# Reshaping a minibinder against a DjlA domain protein

The target is a betaproteobacterial protein containing a co-chaperone DjlA N-terminal domain, and the sequence used here may represent just one domain of it. Its binding site combines a leucine-rich helix near the N-terminus, the loop and helix that follow, and a later stretch of mixed polar and aromatic residues.

Target sequence: MFQALKELLESIAPLHPTPSPAERARALQLAAAVLLVEVVRTKATLGEAERGVMESALRQQFALSDEELQALLDQATTTSRTAYDYQHFTSQLNEHFTQAEKIRLVEAMWQVAYADALPDENEMHTISKVAGLLHVTHGEYIGAKMRAKETSPH

The starting design, a helical minibinder of 89 residues: SEEEYAEAFARSFTPEELERMKRLAREARRRGDFEELARELLDHFERKRVKRSVIRFYLREAEKYGKYSPDLLSHYLTARRLYRERYGQ

Folding the sequences together gives this model.
């Protein structure tokens, strides 16, 4: 029955039927971080300005030490390179984030895109697709973009 | 049904084949690299003529448990990517 499937998956990691609050928090942290990294996925390395913006946004949302934040962004970068769609991560955010938290994340994505240059077409497309999957309205999306542009050094 | 998919999954392995995959899974966790496990699993399913619906069921189960487990998430993402490359979905 399900025994063979569970034995194989359990060889990778313990199977937990209900997440602890800590496990849920880690999943949400990773989902947010992956979506921020996705904005600049085509770049060879994460620039200092872009990393600084991501760190600020994640610290504003989550209570993280500097070590936890560095580890989170490293994991998000690795995860971003193996992921080809956003649905896994946006589903978790849709389940647990408020509308205000989703709008702030979209604004943070725009801040990343503005961090060291004007956003290119790939970055704008990524943010638009993620905002749609998060059910951010068009007006909320435009507002988040404009606020990020107003605070941009560019 | 989910029971039918789980039975088809189980029938695709001899006990020796399942133990081999479990060893590969433990090695993948140890190395932090799930490419070989995912390729070996997909090759196994193709060799056994396992229907894609059963493979997609396995992927859905891996995703479910990977929601809160970093190693299972890495396995899921790797296997999903290789599945898409092989079958175009």
């Amino acid at each position: 029955m399900f025994q063979a499937l569970k034995e194989l998956l359990e060889s990778i990691a313990p199977l937990h039927p209900t997440p602890s609050p800590a496990e849920r928090a880690r999943a949400l942290q990773l989902a947010a971080a992956v979506l921020l990294v996705e904005v600049v996925r085509t770049k060879a390395t994460l620039g200092e300005a872009e990393r600084g913006v991501m760190e600020s946004a994640l610290r504003q949302q989550f209570a993280l030490s500097d070590e936890e934040l560095q580890a989170l962004l490293d994991q998000a970068t690795t995860t971003s390179r193996t992921a080809y769609d956003y649905q896994h991560f946006t589903s978790q955010l849709n389940e647990h984030f408020t509308q205000a938290e989703k709008i702030r994340l979209v604004e943070a994505m725009w801040q990343v895109a503005y961090a060291d240059a004007l956003p290119d077409e790939n970055e704008m497309h990524t943010i638009s697709k993620v905002a749609g999957l998060l059910h951010v309205t068009h007006g909320e999306y435009i507002g988040a973009k404009m606020r990020a542009k107003e605070t941009s050094p560019h | 049904s989910e029971e039918e998919y789980a039975e088809a999954f189980a029938r695709s392995f001899t006990p020796e084949e399942l133990e081999r995959m479990k060893r590969l899974a433990r090695e993948a966790r140890r190395r932090g690299d799930f490419e070989e496990l995912a390729r070996e699993l997909l090759d196994h399913f193709e060799r056994k003529r396992v229907k894609r619906s059963v493979i997609r069921f396995y992927l859905r189960e891996a995703e479910k448990y990977g929601k809160y487990s970093p190693d299972l998430l890495s396995h899921y993402l790797t296997a999903r990517r290789l599945y898409r490359e092989r079958y175009g979905q």

All structures here, and all verdicts on whether a change strengthened, weakened or preserved binding, came from computation rather than measurement. A script made each new design from the best one so far, called the reference.

## Design 1: Y58V and L73H

Binder Y58, in helix 4, lay against target L5, L8 and L9, while binder L73, in helix 5, touched target H88. With valine and histidine in their places, the design was predicted to bind far worse.

No reliable binding arrangement emerged. Valine probably could not cover three leucines as the tyrosine ring had, and histidine made a hydrophobic contact more polar, but either change could have been responsible.

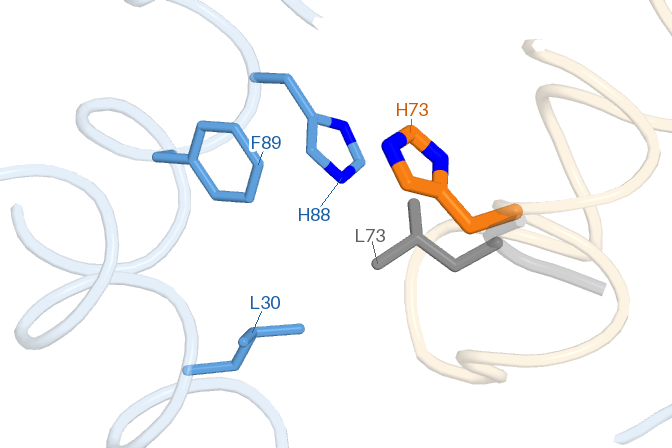
L73H near target L30, H88 and F89, with the old side chain in gray, the new one in orange and target residues in blue. The close-ups each come from a single predicted structure, whose polar contacts are dashed; the text counts only contacts that most of the models share.

## Design 2: A25L and R26E

In binder helix 2, A25 sat against target S11 and I12, and its neighbor R26 also met S11. Changing them to leucine and glutamate was expected to hurt.

The leucine touched target L8 and I12, and the glutamate stayed on S11. Elsewhere, binder L37, L41 and Y65 lost target I12, L8 and L9, respectively. The bulkier leucine may have wedged the helices apart, though the charge reversal could also have contributed.

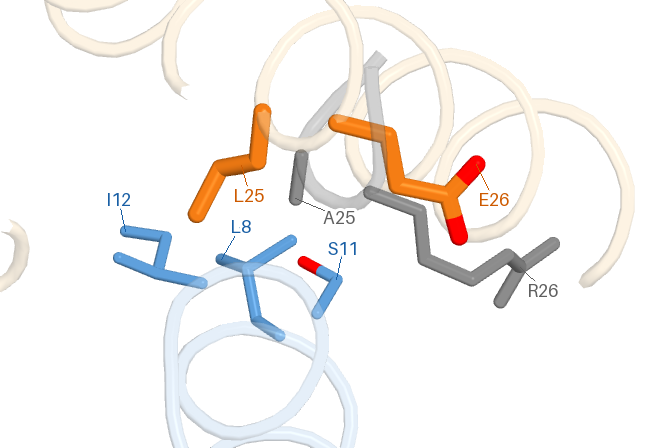
A25L and R26E beside target L8, S11 and I12.

## Design 3: A25D

This time the binder alanine facing target S11 and I12 became aspartate, with no accompanying change. Predicted binding was much worse.

The binder could not be placed with confidence. A likely cause is that aspartate holds its charge close to the backbone, where it would have to shed water beside the target's hydrophobic I12.

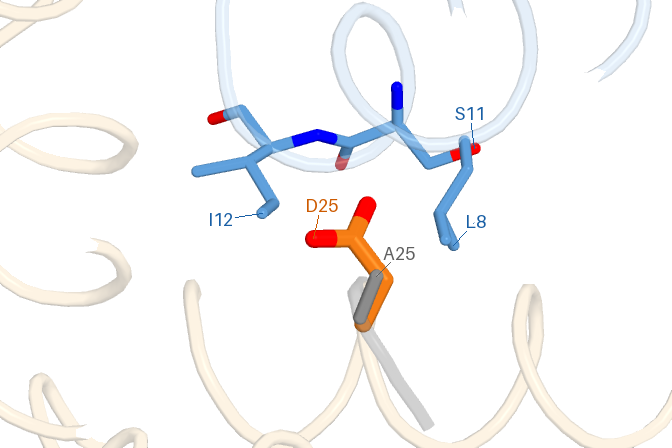
A25D laid onto the reference pose, with target L8, S11 and I12.

## Design 4: H75F

Binder H75, in helix 5, also rested on target I12. Replacing it with phenylalanine was expected to hurt badly.

There was no dependable model of the complex, so contacts cannot explain the result. Phenylalanine usually suits an isoleucine neighbor, but this position may need histidine's smaller ring or its polarity.

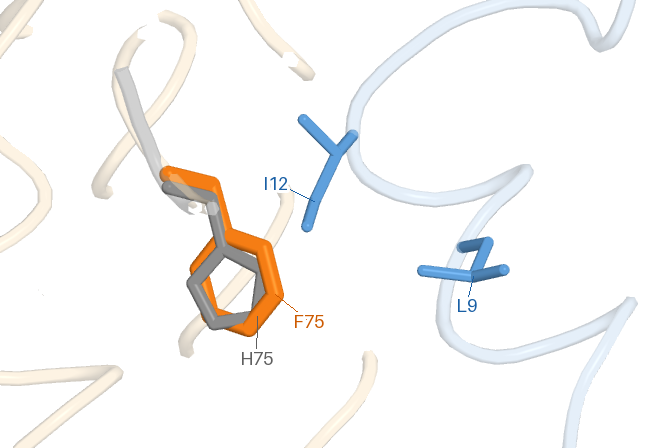
H75F alongside target L9 and I12.

## Design 5: A25E

Glutamate took the place of binder A25, next to target S11 and I12. The design was predicted to bind worse.

The new side chain kept both neighbors, reached target L8 and hydrogen bonded to S11, but binder L18 lost target A4 and binder K22 lost target L8. Glutamate's extra length may let its charge escape more easily than aspartate's, while still crowding a spot suited to alanine.

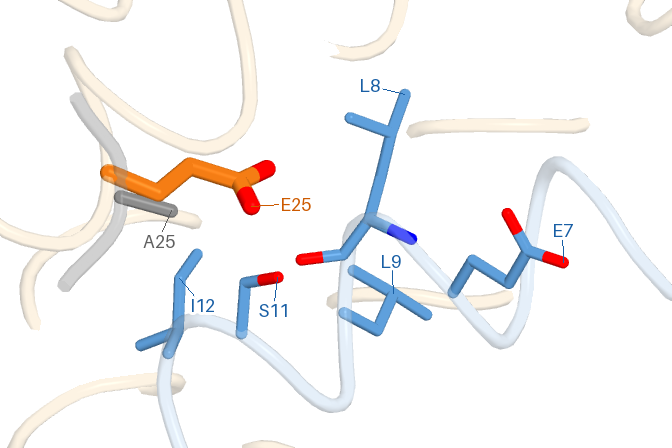
A25E among target E7, L8, L9, S11 and I12.

## Design 6: Y65I and K67E

In binder helix 4, Y65 covered target L9 and L15, and K67 leaned on target Q92. Substituting isoleucine and glutamate was expected to hurt.

The isoleucine retained only target L15, and the glutamate made a backbone hydrogen bond with target Q92. Binder F57 and Y68 also lost target F2 and A27, respectively. Reduced hydrophobic coverage is a plausible cause, although the two changes cannot be separated.

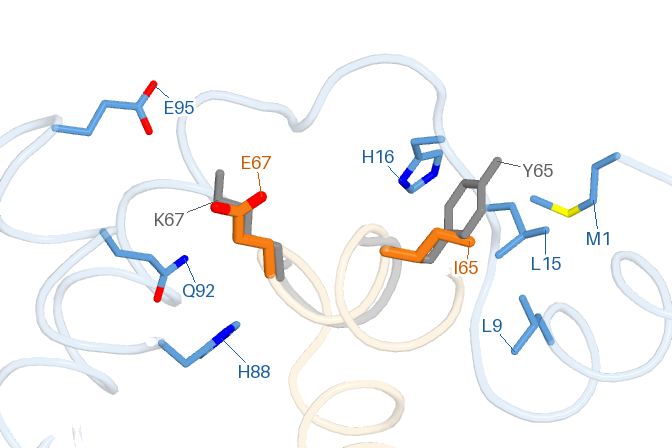
Y65I and K67E with target residues including L9, L15, Q92 and E95.

## Design 7: K67R

Binder K67, against target Q92, became arginine and so kept its positive charge. Predicted binding was about the same, and the starting design remained the reference.

Arginine formed a hydrogen bond to target S91, a backbone hydrogen bond with Q92 and a salt bridge with E95. These may have only repaid the cost of displacing water and immobilizing a long side chain.

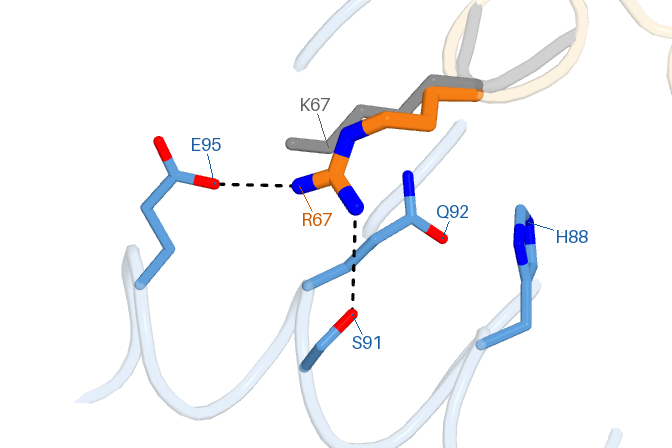
K67R near target H88, S91, Q92 and E95.

## Design 8: A6R and S74N

Binder A6, in helix 1, touched target F2, whereas binder S74, in helix 5, had no consistent target partner. With arginine and asparagine at these positions, the design was predicted to bind better and became the reference.

The arginine only grazed target F2 and L5, and the asparagine just brushed target T82. Elsewhere, binder E7 met target F2, binder L73 met target F89, and binder R81 hydrogen bonded to the backbone of target T82, while some packing around the target's N-terminal helix was lost. The benefit may have come from the interface settling differently, and neither change can take sole credit.

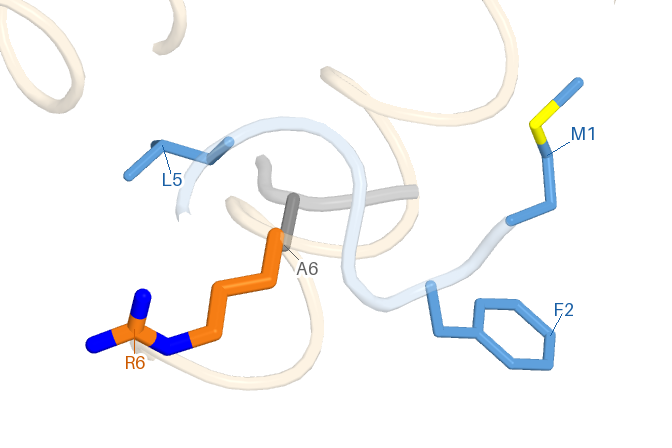
A6R beside target M1, F2 and L5.

## Design 9: K67M and L73Y

In the new reference, binder K67 lightly contacted target A27, H88 and Q92, and binder L73 rested on target H88 and F89. Switching them to methionine and tyrosine was expected to hurt greatly.

Both new side chains pressed against target H88, and the tyrosine kept F89. Binder E63, however, lost its hydrogen bond and packing with H88. Crowding around that histidine may have displaced a useful polar partner, outweighing new contacts with target L30 and T79.

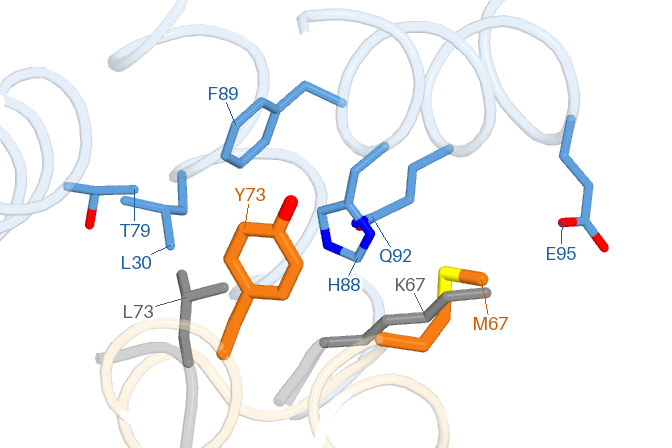
K67M and L73Y with target L30, T79, H88, F89, Q92 and E95.

## Design 10: A25H and Y68F

Binder A25 adjoined target S11 and I12, and binder Y68 lay across target P19, R24 and A27. The design carrying histidine and phenylalanine instead was predicted to bind far worse.

Its position on the target was uncertain. An oversized residue at binder position 25 would fit the earlier results, but losing the tyrosine hydroxyl might have mattered too.

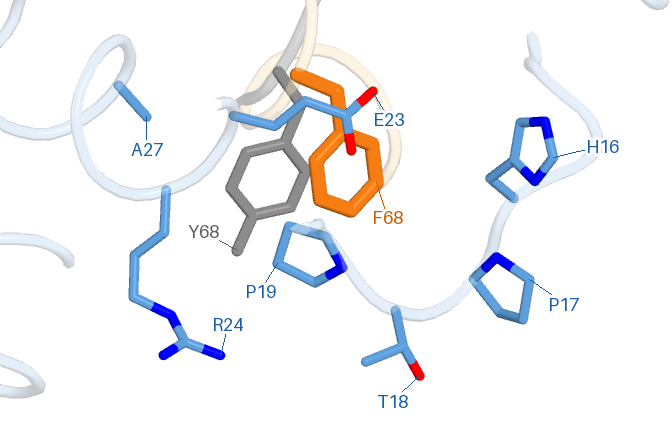
Y68F with target H16 through P19, E23, R24 and A27.

## Design 11: N74H and R81E

In binder helix 5, N74 skimmed target T82, while R81 hydrogen bonded to that residue's backbone and touched target A83. Changing them to histidine and glutamate was expected to hurt.

The histidine found no lasting partner, and the glutamate scarcely reached target T82 and Y84. Binder Y76 also lost its hydrogen bond to target D85. Glutamate cannot replace arginine as a hydrogen bond donor, which may explain part of the pair's effect.

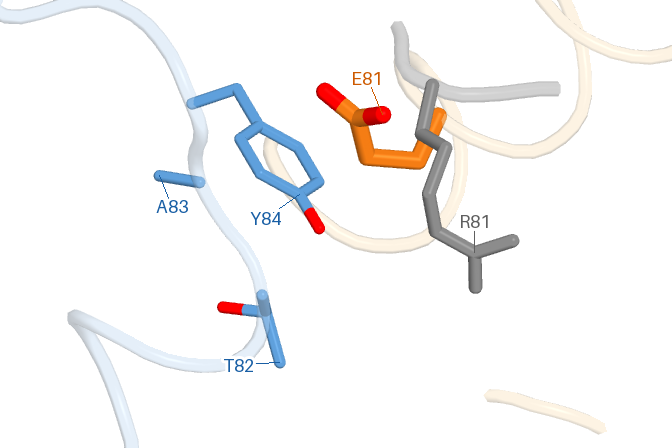
R81E next to target T82, A83 and Y84.

## Design 12: F9L

The ring of binder F9, in helix 1, spanned target A4 and L5. With leucine there, the design was predicted to bind worse.

Leucine held on to target L5 but lost A4, and more distant contacts with target S11 and F89 also dropped away. Being hydrophobic was apparently not enough without the ring's reach.

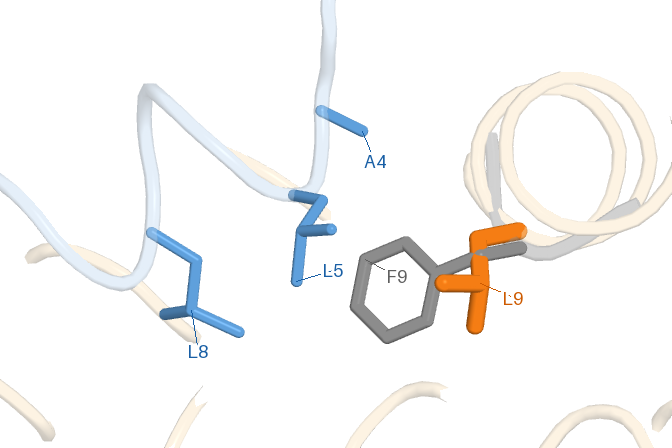
F9L facing target A4, L5 and L8.

## Design 13: P70H

Binder P70, in helix 5, made only glancing contact with target Q75. A change to histidine was expected to hurt.

Histidine packed against target Q75 and hydrogen bonded to it, but binder R81 lost its bond to the backbone of target T82. Proline may have helped set the helix's position, making the local gain costly farther along.

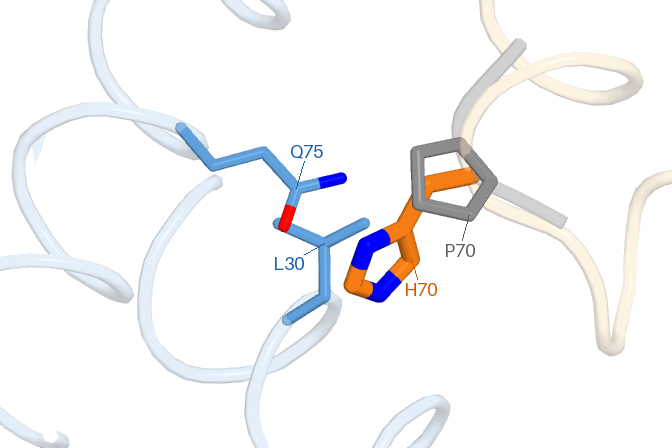
P70H near target L30 and Q75.

## Design 14: K67T

Threonine replaced binder K67, which loosely bordered target A27, H88 and Q92. This change was expected to help, and the design became the reference.

Threonine touched the same residues just as lightly. Farther away, binder R81 and R84 gained packing against target Y84, and binder E63 no longer sat near the like-charged target D85, although binder L73 lost target F89 and binder Y76 lost its bond to D85. The local contacts do not explain the gain, but a shorter side chain may have allowed a better overall fit.

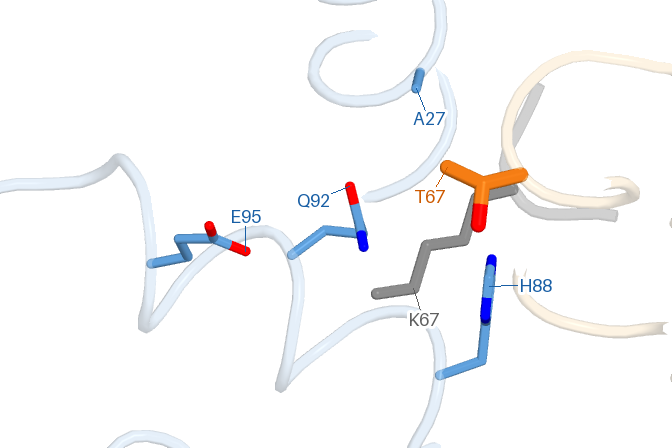
K67T with target A27, H88, Q92 and E95.

## Design 15: E7W

Binder E7, in helix 1, lay against target F2. Exchanging it for tryptophan left predicted binding essentially unchanged, and the change was not kept.

Tryptophan made only faint contact with target F2, which suggests that the two rings were poorly placed to pack together.

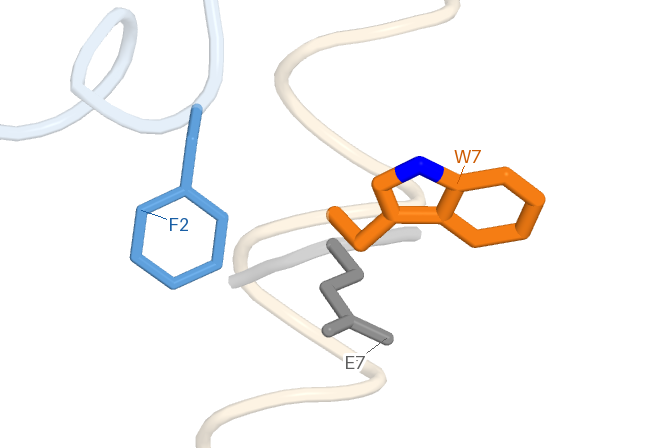
Binder change E7W beside target F2.

## The resulting binder: A6R, S74N and K67T

Design 14 was the best overall. It carried A6R, S74N and K67T, had a confidently modelled interface and was predicted to bind far better than the starting design.

Its sequence: SEEEYREAFARSFTPEELERMKRLAREARRRGDFEELARELLDHFERKRVKRSVIRFYLREAEKYGTYSPDLLNHYLTARRLYRERYGQ

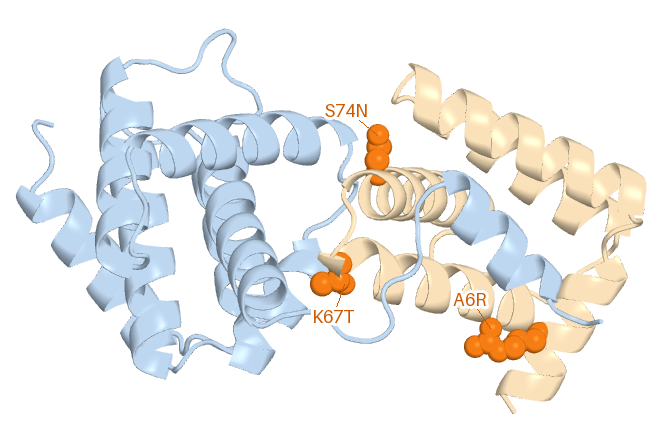
The whole final complex, with the target in pale blue, the binder in pale orange and the side chains changed by A6R, S74N and K67T as orange spheres.

## What this target wants from a binder

The predictions favor broad hydrophobic coverage of target L5, L8, L9 and I12, supplied here by binder F9, F34, L41, F57, Y58 and L72. Around target I12 they also favor a close fit, with a small alanine at binder position 25 and histidine over phenylalanine at 75. At binder position 9, phenylalanine was preferred to leucine. Along the edge of this patch, binder K22 formed a salt bridge with target E7, though it was never varied.

Beyond that helix, binder Y65 covered target L15, and binder Y68 covered target P19, E23, R24 and A27. Binder E63, L73 and Y76 surrounded target H88, binder L77 met target F89, and binder R81 and R84 lay against target Y84. Here the predictions favor a compact threonine at binder position 67 and proline at 70. They also support binder R6, Y58, Y65, Y68, L73, N74 and R81, but only through paired changes.

The computed outcomes argue against bulk or negative charge at binder position 25, against trimming the aromatic side chains over the target's leucines and, more tentatively, against crowding target H88. They also caution against choosing a change for its new hydrogen bonds alone: A25E, K67R and P70H all added them without improving predicted binding.